A nanobody against YegP, change by change

A loop glutamate was the most distinctive residue of this site on the UPF0339 protein YegP: in the starting model, four consecutive residues of a nanobody's CDR2 gathered around it. All the structures and binding effects described here were predicted by computation, and none was measured in a laboratory.

Target sequence: MALGHYEIKKAKNGQYHFNLKASNGEIILSSEMYASKASAENGIASVQSNSPQESQYELKHNTKNEPYFVLKAKNHQVIGVSESYSSPTAAKNGIASVMKNGLSTVIKDLTL

Starting nanobody, 125 residues: QVQLVESGGGVVQTGDSLMLSCTVSGHTFSDYAMGWFRQTPRKQREFVAAISAYRGNTIYGNSVKGRFTVSRDNAKNMVYLRMNSLKPEDTAVYFCAVGDFPFGQPGEPENYDYWGQGTQVTVSS

Predicted starting complex, target first:
């Protein structure tokens, strides 16, 4: 019943990234690295606005031929990448989870 | 079936520049992060640089920051490492590697699935 949340982290190399977590704590979408926290925050805003739109998702296969998906902005830039799944059906359920949880306005800043 | 082939290594003098290339075949290059690592006989494999799949963000090891530049050409399935202001300490076998994104820690070798055979760089004093 509660939505998940976003977490902003600073990697050891000094760059920033974010994860979207479902309410059970599972990471369901991850960003690439950003040079600044502000850019990562803009990335979160982009996920929030694009995540409700199923047309912005694309199913792909990783190096082990496992399905995963990406979320894209309207300019076709990839703004988030999922974990890998055991089947295309599981990946589609993951998309539904991101469509729901991406609407969350809760952002935890773990860069304290 | 994924193959990575490094080229451009050689013997150079302190202060010289050198550009390494890595060609990737057998996979969808534009969906993967690329990394450069180096190894000397007495040390563990050291992270040199990485470039992300989609945004092209670059990350450098502390010992090379400001001197080395990583770049990629997705149309040609190539990644490059331009090495400026070379020092004898840069002498190593340089490896390119492919990994899935996103990475939390691009400096960790276990995050990369495929590796090239390496190219030797030797910097004379």
């Amino acid at each position: 019943m509660a939505l998940g949340h976003y977490e902003i982290k600073k990697a050891k190399n000094g760059q920033y990234h974010f994860n979207l977590k479902a309410s059970n704590g599972e990471i369901i979408l991850s960003s690439e690295m950003y040079a600044s926290k502000a850019s990562a925050e803009n990335g979160i805003a982009s996920v929030q606005s694009n995540s409700p739109q199923e047309s912005q998702y694309e199913l792909k296969h990783n190096t082990k031929n496992e399905p995963y998906f990406v979320l894209k902005a309207k300019n076709h830039q990839v703004i988030g990448v999922s974990e890998s799944y055991s089947s295309p059906t599981a990946a589609k359920n993951g998309i539904a989870s991101v469509m729901k949880n991406g609407l969350s306005t809760v952002i935890k800043d773990l860069t304290l | 079936q994924v193959q990575l082939v490094e080229s451009g290594g050689g013997v150079v003098q302190t202060g010289d520049s050198l550009m390494l290339s890595c060609t990737v075949s057998g996979h969808t290059f534009s969906d993967y992060a690329m990394g450069w690592f180096r190894q000397t006989p007495r040390k563990q494999r050291e992270f040199v640089a990485a470039i992300s799949a989609y945004r092209g963000n670059t990350i450098y090891g502390n010992s090379v920051k400001g001197r080395f530049t990583v770049s990629r050409d997705n149309a040609k399935n190539m990644v490059y490492l331009r090495m400026n202001s070379l020092k004898p300490e840069d002498t190593a076998v340089y490896f390119c590697a492919v990994g899935d994104f996103p990475f939390g820690q691009p400096g960790e070798p276990e995050n990369y699935d495929y590796w090239g055979q390496g190219t030797q760089v030797t910097v004379s004093s």

Numbering runs sequentially along each chain, not by an antibody scheme. The glutamate was target E32, hydrogen-bonded by binder S52 and the backbone of A53, Y54 and R55. In CDR1, D31 formed a salt bridge with target K60, while Y32 joined CDR3 residues D100, D113 and Y114 around target T63. Each variant was compared with the parent sequence, meaning the best design up to that point.

Variant 1. G104→P changed a CDR3 glycine that had no steady contact with the target. The calculation disfavored it, and the glycine stayed. No reliable binding pose emerged, perhaps because proline restricted a backbone that needed to bend there.

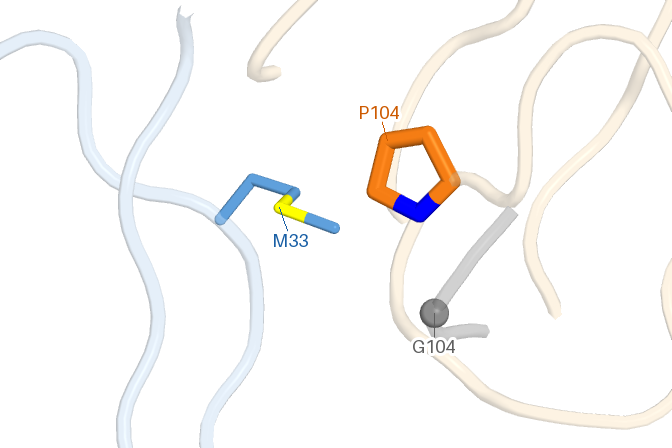
G104→P overlaid on the parent pose near target M33, with the old side chain gray, the new one orange and target residues blue. Each close-up shows one of several predicted models, with close polar atoms joined by dashes; a bond that most other predictions lack is treated as absent in the text.

Variant 2. Y54→L and R55→K were made together in CDR2. Both original residues lay against target E32; Y54 also met target V78 and V81 and hydrogen-bonded to Y68, while R55 leaned on target Y34. The pair was strongly disfavored and was dropped. The nanobody could not be placed with confidence. Losing the aromatic ring, the guanidinium group or both may have been responsible.

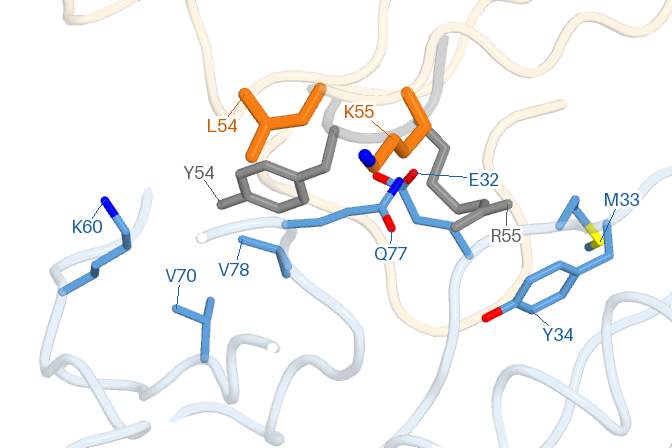
Y54→L and R55→K overlaid on the parent pose, among target residues including E32, Y34 and V78.

Variant 3. P106→Y replaced a CDR3 proline that made no lasting target contact. The calculation strongly disfavored this change, leaving the parent sequence as it was. There was no convincing complex to inspect, so either the added bulk or the loss of proline's backbone constraint could have been the cause.

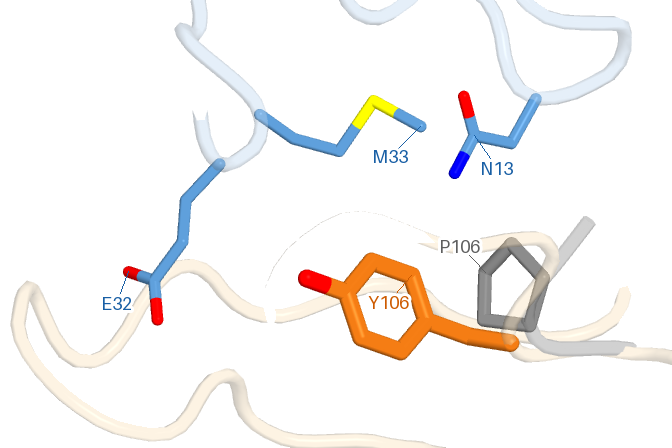
P106→Y overlaid on the parent pose near target N13, E32 and M33.

Variant 4. P106→S put a small polar residue in place of the same noncontacting proline. It too was strongly disfavored and discarded, with no dependable pose. Since a small and a large replacement had fared alike, the proline's likely job was to shape CDR3.

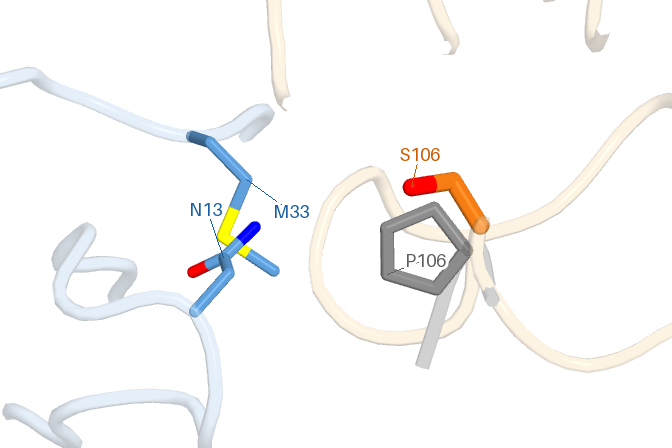
P106→S overlaid on the parent pose near target N13 and M33.

Variant 5. Y54→W enlarged the CDR2 ring that rested on target E32, V78 and V81. Tryptophan was strongly disfavored, so tyrosine remained. The binding pose became uncertain. Aromatic character alone was apparently insufficient: the indole may have been too large, and it lacked the hydroxyl that had bonded to target Y68.

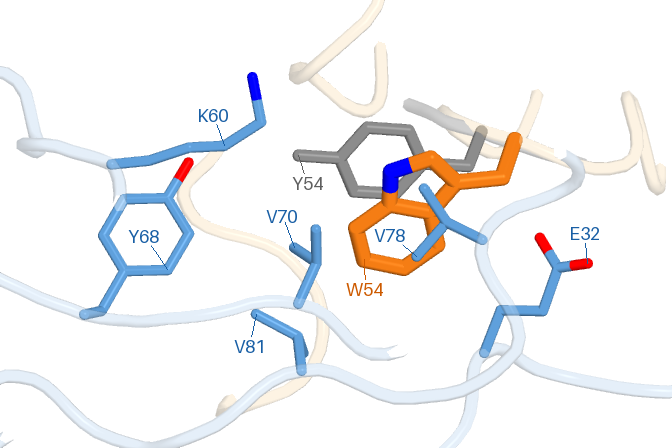
Y54→W among target residues including E32, Y68, V78 and V81.

Variant 6. G99→N and P102→A both altered CDR3, where G99 had no steady partner and P102 sat against target V81. The calculation favored the pair, and this became the parent sequence. Neither new residue held a target contact. Elsewhere, binder S52 settled against target E32 and binder F103 against target S82, while D113 lost its hydrogen bond to target T63. An adjustment of the loop seemed plausible, but neither change could be credited alone.

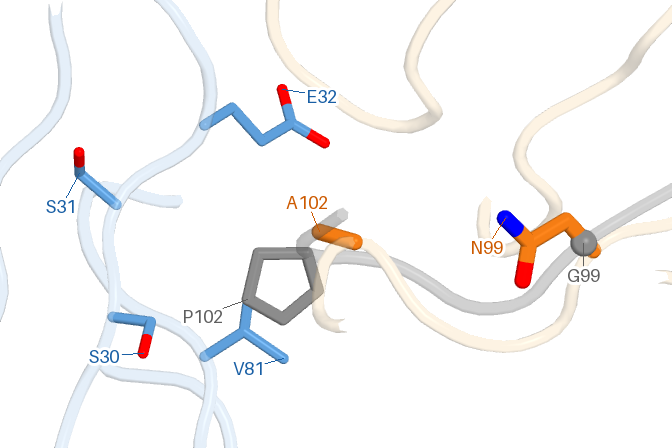
G99→N and P102→A with target S30, S31, E32 and V81.

Variant 7. A53→K introduced a long, positive side chain where the CDR2 backbone hydrogen-bonded to target E32. It was strongly disfavored and was not kept. No trustworthy pose was found. Although lysine could in principle have paired with the glutamate, there was probably too little room for it so close to the target.

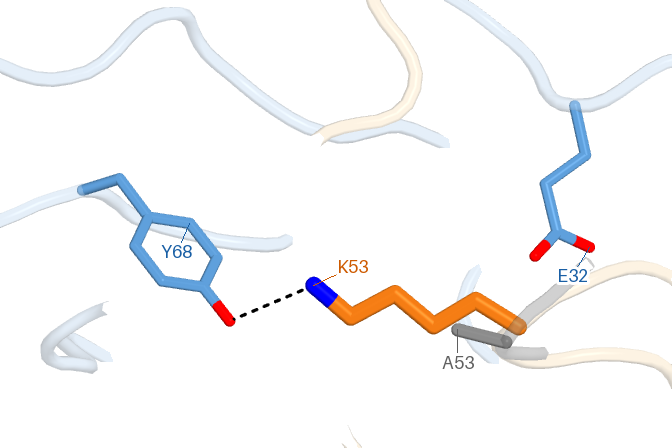
A53→K with target E32 and Y68.

Variant 8. Q105→Y replaced a CDR3 glutamine that had no consistent hold on the target. This change was favored and carried forward. The tyrosine lay along target A11, K12 and N13, where a strand ran into a loop, while binder F103 left target S82. Its broad ring probably covered the alanine and the aliphatic part of the lysine better than a flexible glutamine could.

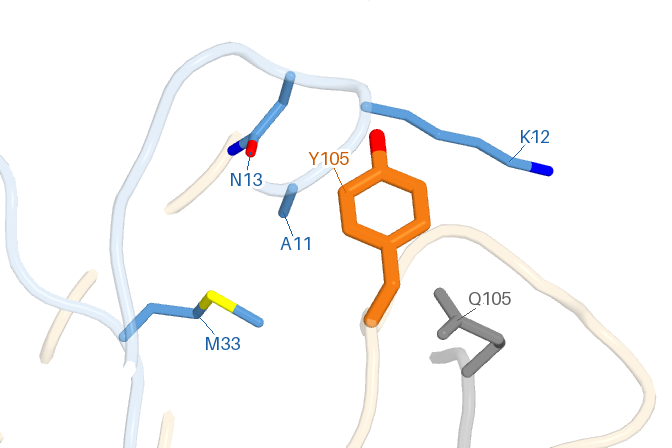
Q105→Y with target A11, K12, N13 and M33.

Variant 9. G107→L added a hydrophobic side chain at a CDR3 position with no steady target contact. The calculation disfavored it, and the parent sequence stood. Leucine found no partner, and contacts slipped elsewhere: binder Y105 with target K12, binder I59 with target Q15, and the Y54 backbone hydrogen bond with target Q77. The glycine may have allowed a turn that helped seat the nanobody.

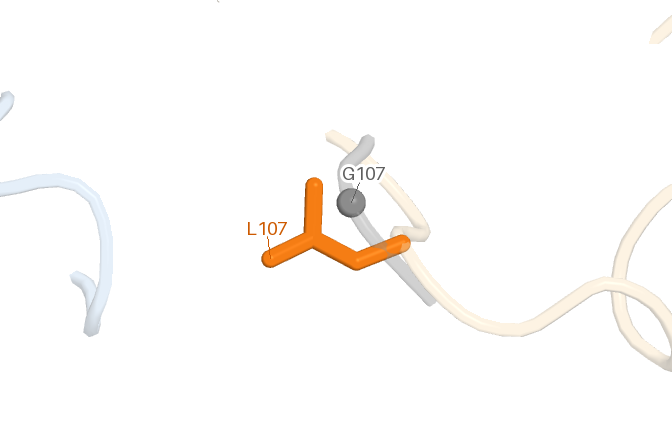
G107→L, with no target residue near enough to draw.

Variant 10. G104→P was tried again in the updated CDR3, where the glycine now grazed target M33. Once more it was disfavored and set aside. The proline reached target H17, but Y105 lost target N13 and the Y54 backbone lost its bond to target Q77. The new contact apparently did not repay the cost of constraining the loop.

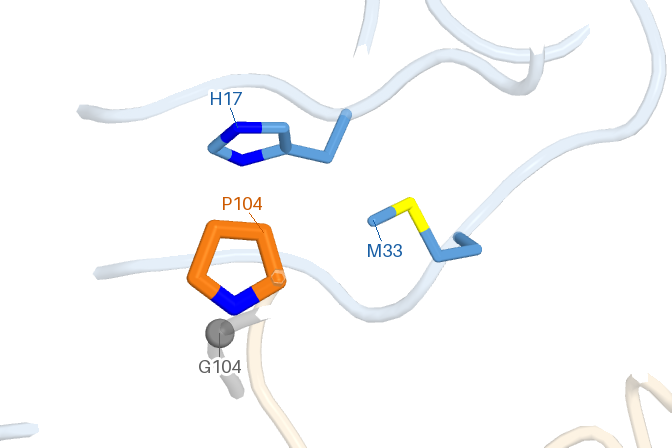
G104→P with target H17 and M33.

Variant 11. A53→L in CDR2 was combined with Y105→D in CDR3. The alanine's backbone had bonded to target E32, and the tyrosine had covered target A11, K12 and N13. The calculation strongly disfavored the combination, and neither change survived. With no credible pose, the cause stayed open. Crowding at position 53 would have matched the lysine result, but trading a ring for a short carboxylate at 105 could also have hurt.

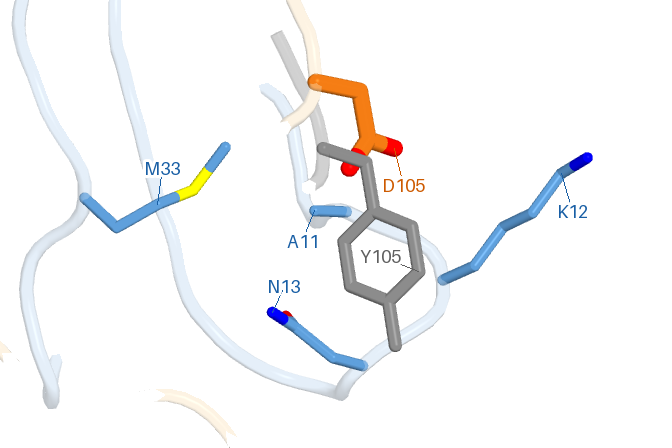
Y105→D with target A11, K12, N13 and M33.

Variant 12. E108→D shortened the CDR3 acid that formed a salt bridge with target K12. The result was essentially neutral, so glutamate was retained. Aspartate preserved the bridge, and binder F103 regained target S82. The flexible lysine could presumably meet a carboxylate at either distance.

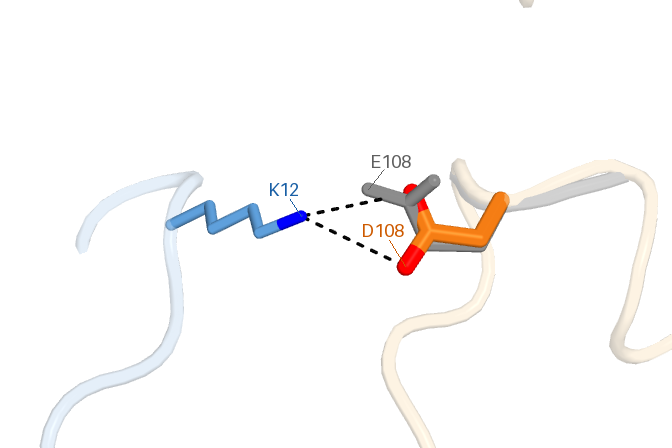
E108→D with target K12.

Variant 13. D100→N removed the charge from a CDR3 residue that rested on target T63 and hydrogen-bonded to both its backbone and its side chain. The amide was disfavored, and aspartate stayed. N100 held no steady contact, and the bond from the Y54 backbone to target Q77 also disappeared. A carboxylate, with two accepting oxygens, was probably better suited to the threonine's hydroxyl and backbone NH.

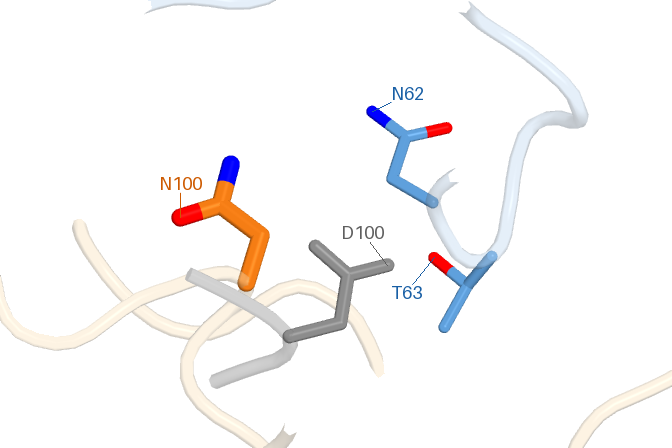
D100→N with target N62 and T63.

Variant 14. P106→G removed the ring of the CDR3 proline, which by then brushed target M33. The calculation disfavored it, and the proline was kept. Glycine had no stable contact, and target E32 lost its packing with binder S52 and its hydrogen bonds with the A53 and Y54 backbone. Instead, binder N57 bonded to E32 and the backbone of M33, and F103 met target S31. As with tyrosine and serine, the likely problem was a looser CDR3, here with effects reaching CDR2.

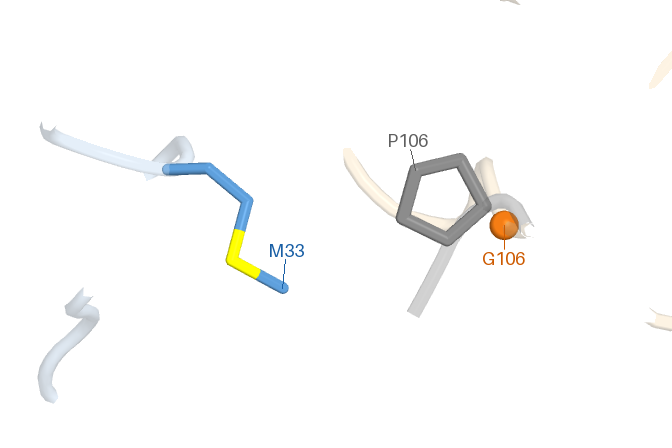
P106→G with target M33.

Variant 15. Y54→N put a small amide in place of the CDR2 tyrosine, which lay against target E32, V78 and V81 and bonded through its backbone to E32 and Q77. The variant was strongly disfavored and went no further. It gave no well-defined complex, and asparagine was probably too short and polar to cover the valines. Taken with tryptophan and, less cleanly, leucine, this suggested a fit specific to tyrosine.

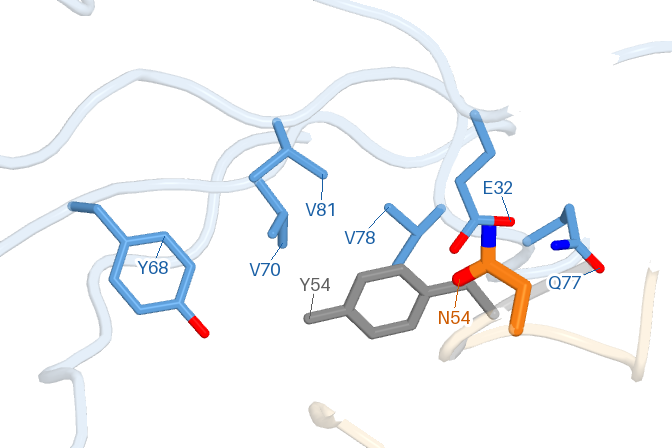
Y54→N overlaid on the parent pose near target E32, Y68, V70, Q77, V78 and V81.

Variant 16. Y32→L exchanged the CDR1 tyrosine resting on target T63 for a smaller, aliphatic residue. The calculation strongly favored it, making this the new parent sequence. Leucine itself only skimmed T63, but binder H27 gained a hydrogen bond to the backbone of target H61 and lay against N62, while binder Y54 added contact with target V70. Removing the bulky ring may have let the neighboring parts of the nanobody settle closer.

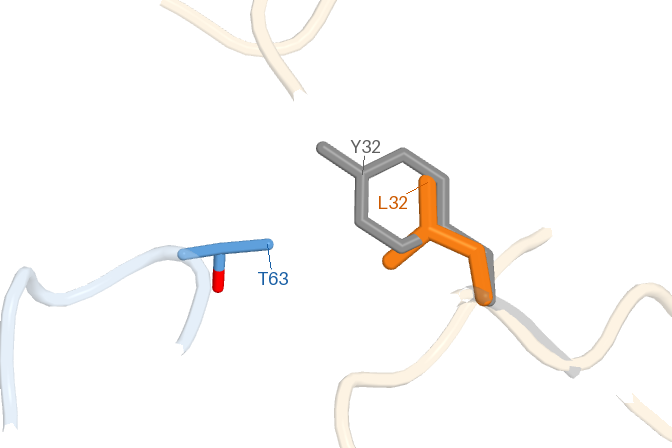
Binder Y32→L with target T63.

Variant 17. A102→G removed a CDR3 methyl group that had no regular target contact. It was neither favored nor disfavored, and alanine remained. Glycine likewise found no partner, although binder D100 gained a salt bridge with target K64. The methyl group seemed to matter little.

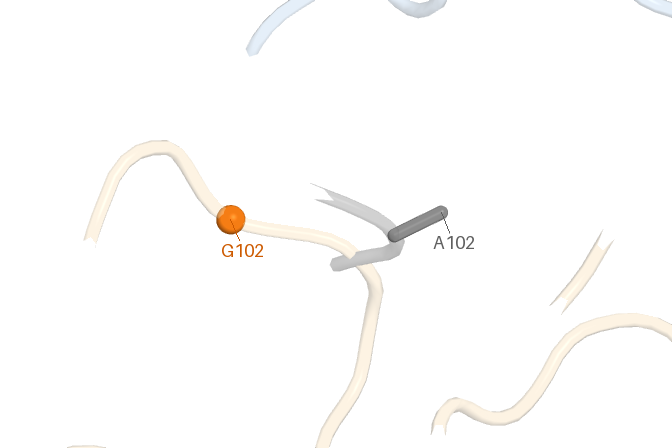
A102→G, with the old binder overlaid on the new pose and no target residue near enough to draw.

Variant 18. E108→D was repeated in the newer parent sequence, where this CDR3 glutamate still paired with target K12. The calculation was again indifferent, and the change was not adopted. The salt bridge persisted, though binder H27 lost its bond to the backbone of target H61. In both backgrounds, charge appeared to count for more than length.

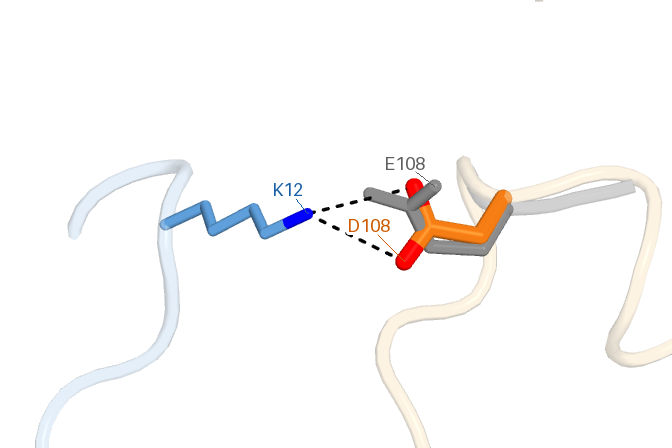
E108→D beside target K12.

Variant 19. D113→N and Y114→H changed the end of CDR3, where D113 formed a salt bridge with target K64 and Y114 both touched and hydrogen-bonded to target T63. Together they made no appreciable difference, and the parent sequence was kept. N113 traded the bridge for a hydrogen bond to T63, and histidine reproduced the tyrosine's contacts. This polar edge apparently accepted more than one arrangement.

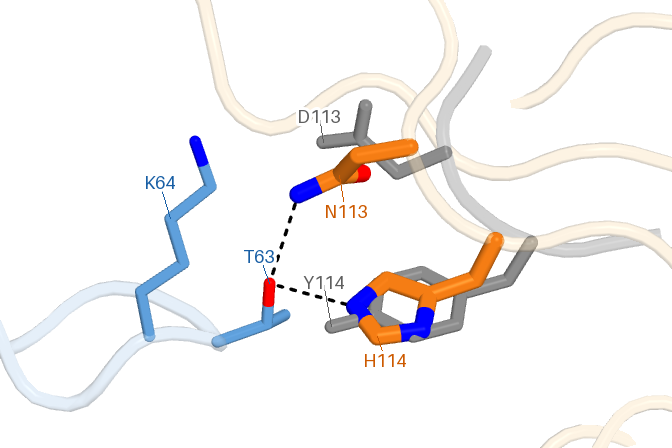
D113→N and Y114→H with target T63 and K64.

The best design overall was variant 16, carrying Y32→L, G99→N, P102→A and Q105→Y. The calculation strongly favored it over the starting nanobody, and its interface was predicted with confidence.

Final sequence: QVQLVESGGGVVQTGDSLMLSCTVSGHTFSDLAMGWFRQTPRKQREFVAAISAYRGNTIYGNSVKGRFTVSRDNAKNMVYLRMNSLKPEDTAVYFCAVNDFAFGYPGEPENYDYWGQGTQVTVSS

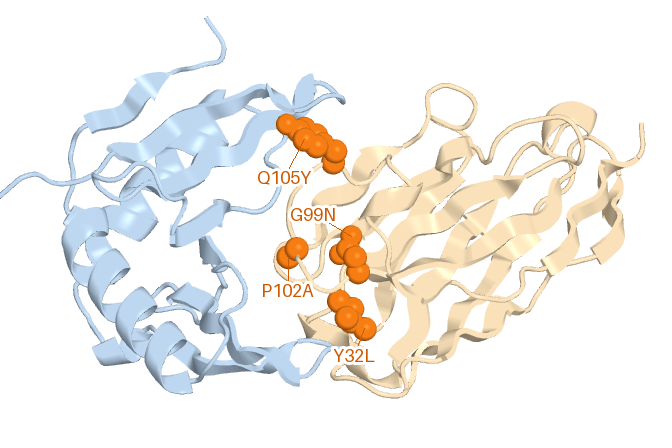
The whole final complex, with the target pale blue, the binder pale orange and the side chains that differ from the start as orange spheres.

Against this face of YegP, the predictions favored a CDR2 that held target E32 through S52 and the backbone of residues 53 to 55. That arrangement went with a small alanine at 53 and a tyrosine at 54, whose ring covered target V70, V78 and V81 and whose hydroxyl bonded to Y68. Around target T63, they favored aspartate over asparagine at binder position 100 and leucine over tyrosine at 32, with H27 reaching target H61 and N62. At target A11 and K12, they favored a tyrosine at binder position 105.

Binder acids at 31, 108 and 113 met target K60, K12 and K64, respectively, although position 31 was never varied. Either acid served at 108, asparagine at 113 was tolerated together with histidine at 114, and alanine or glycine sufficed at 102. The calculation argued against enlarging residue 53, replacing Y54 or neutralizing D100. It also disfavored every replacement tried for G104, P106 and G107, which hardly contacted the target but probably gave CDR3 the shape this surface required.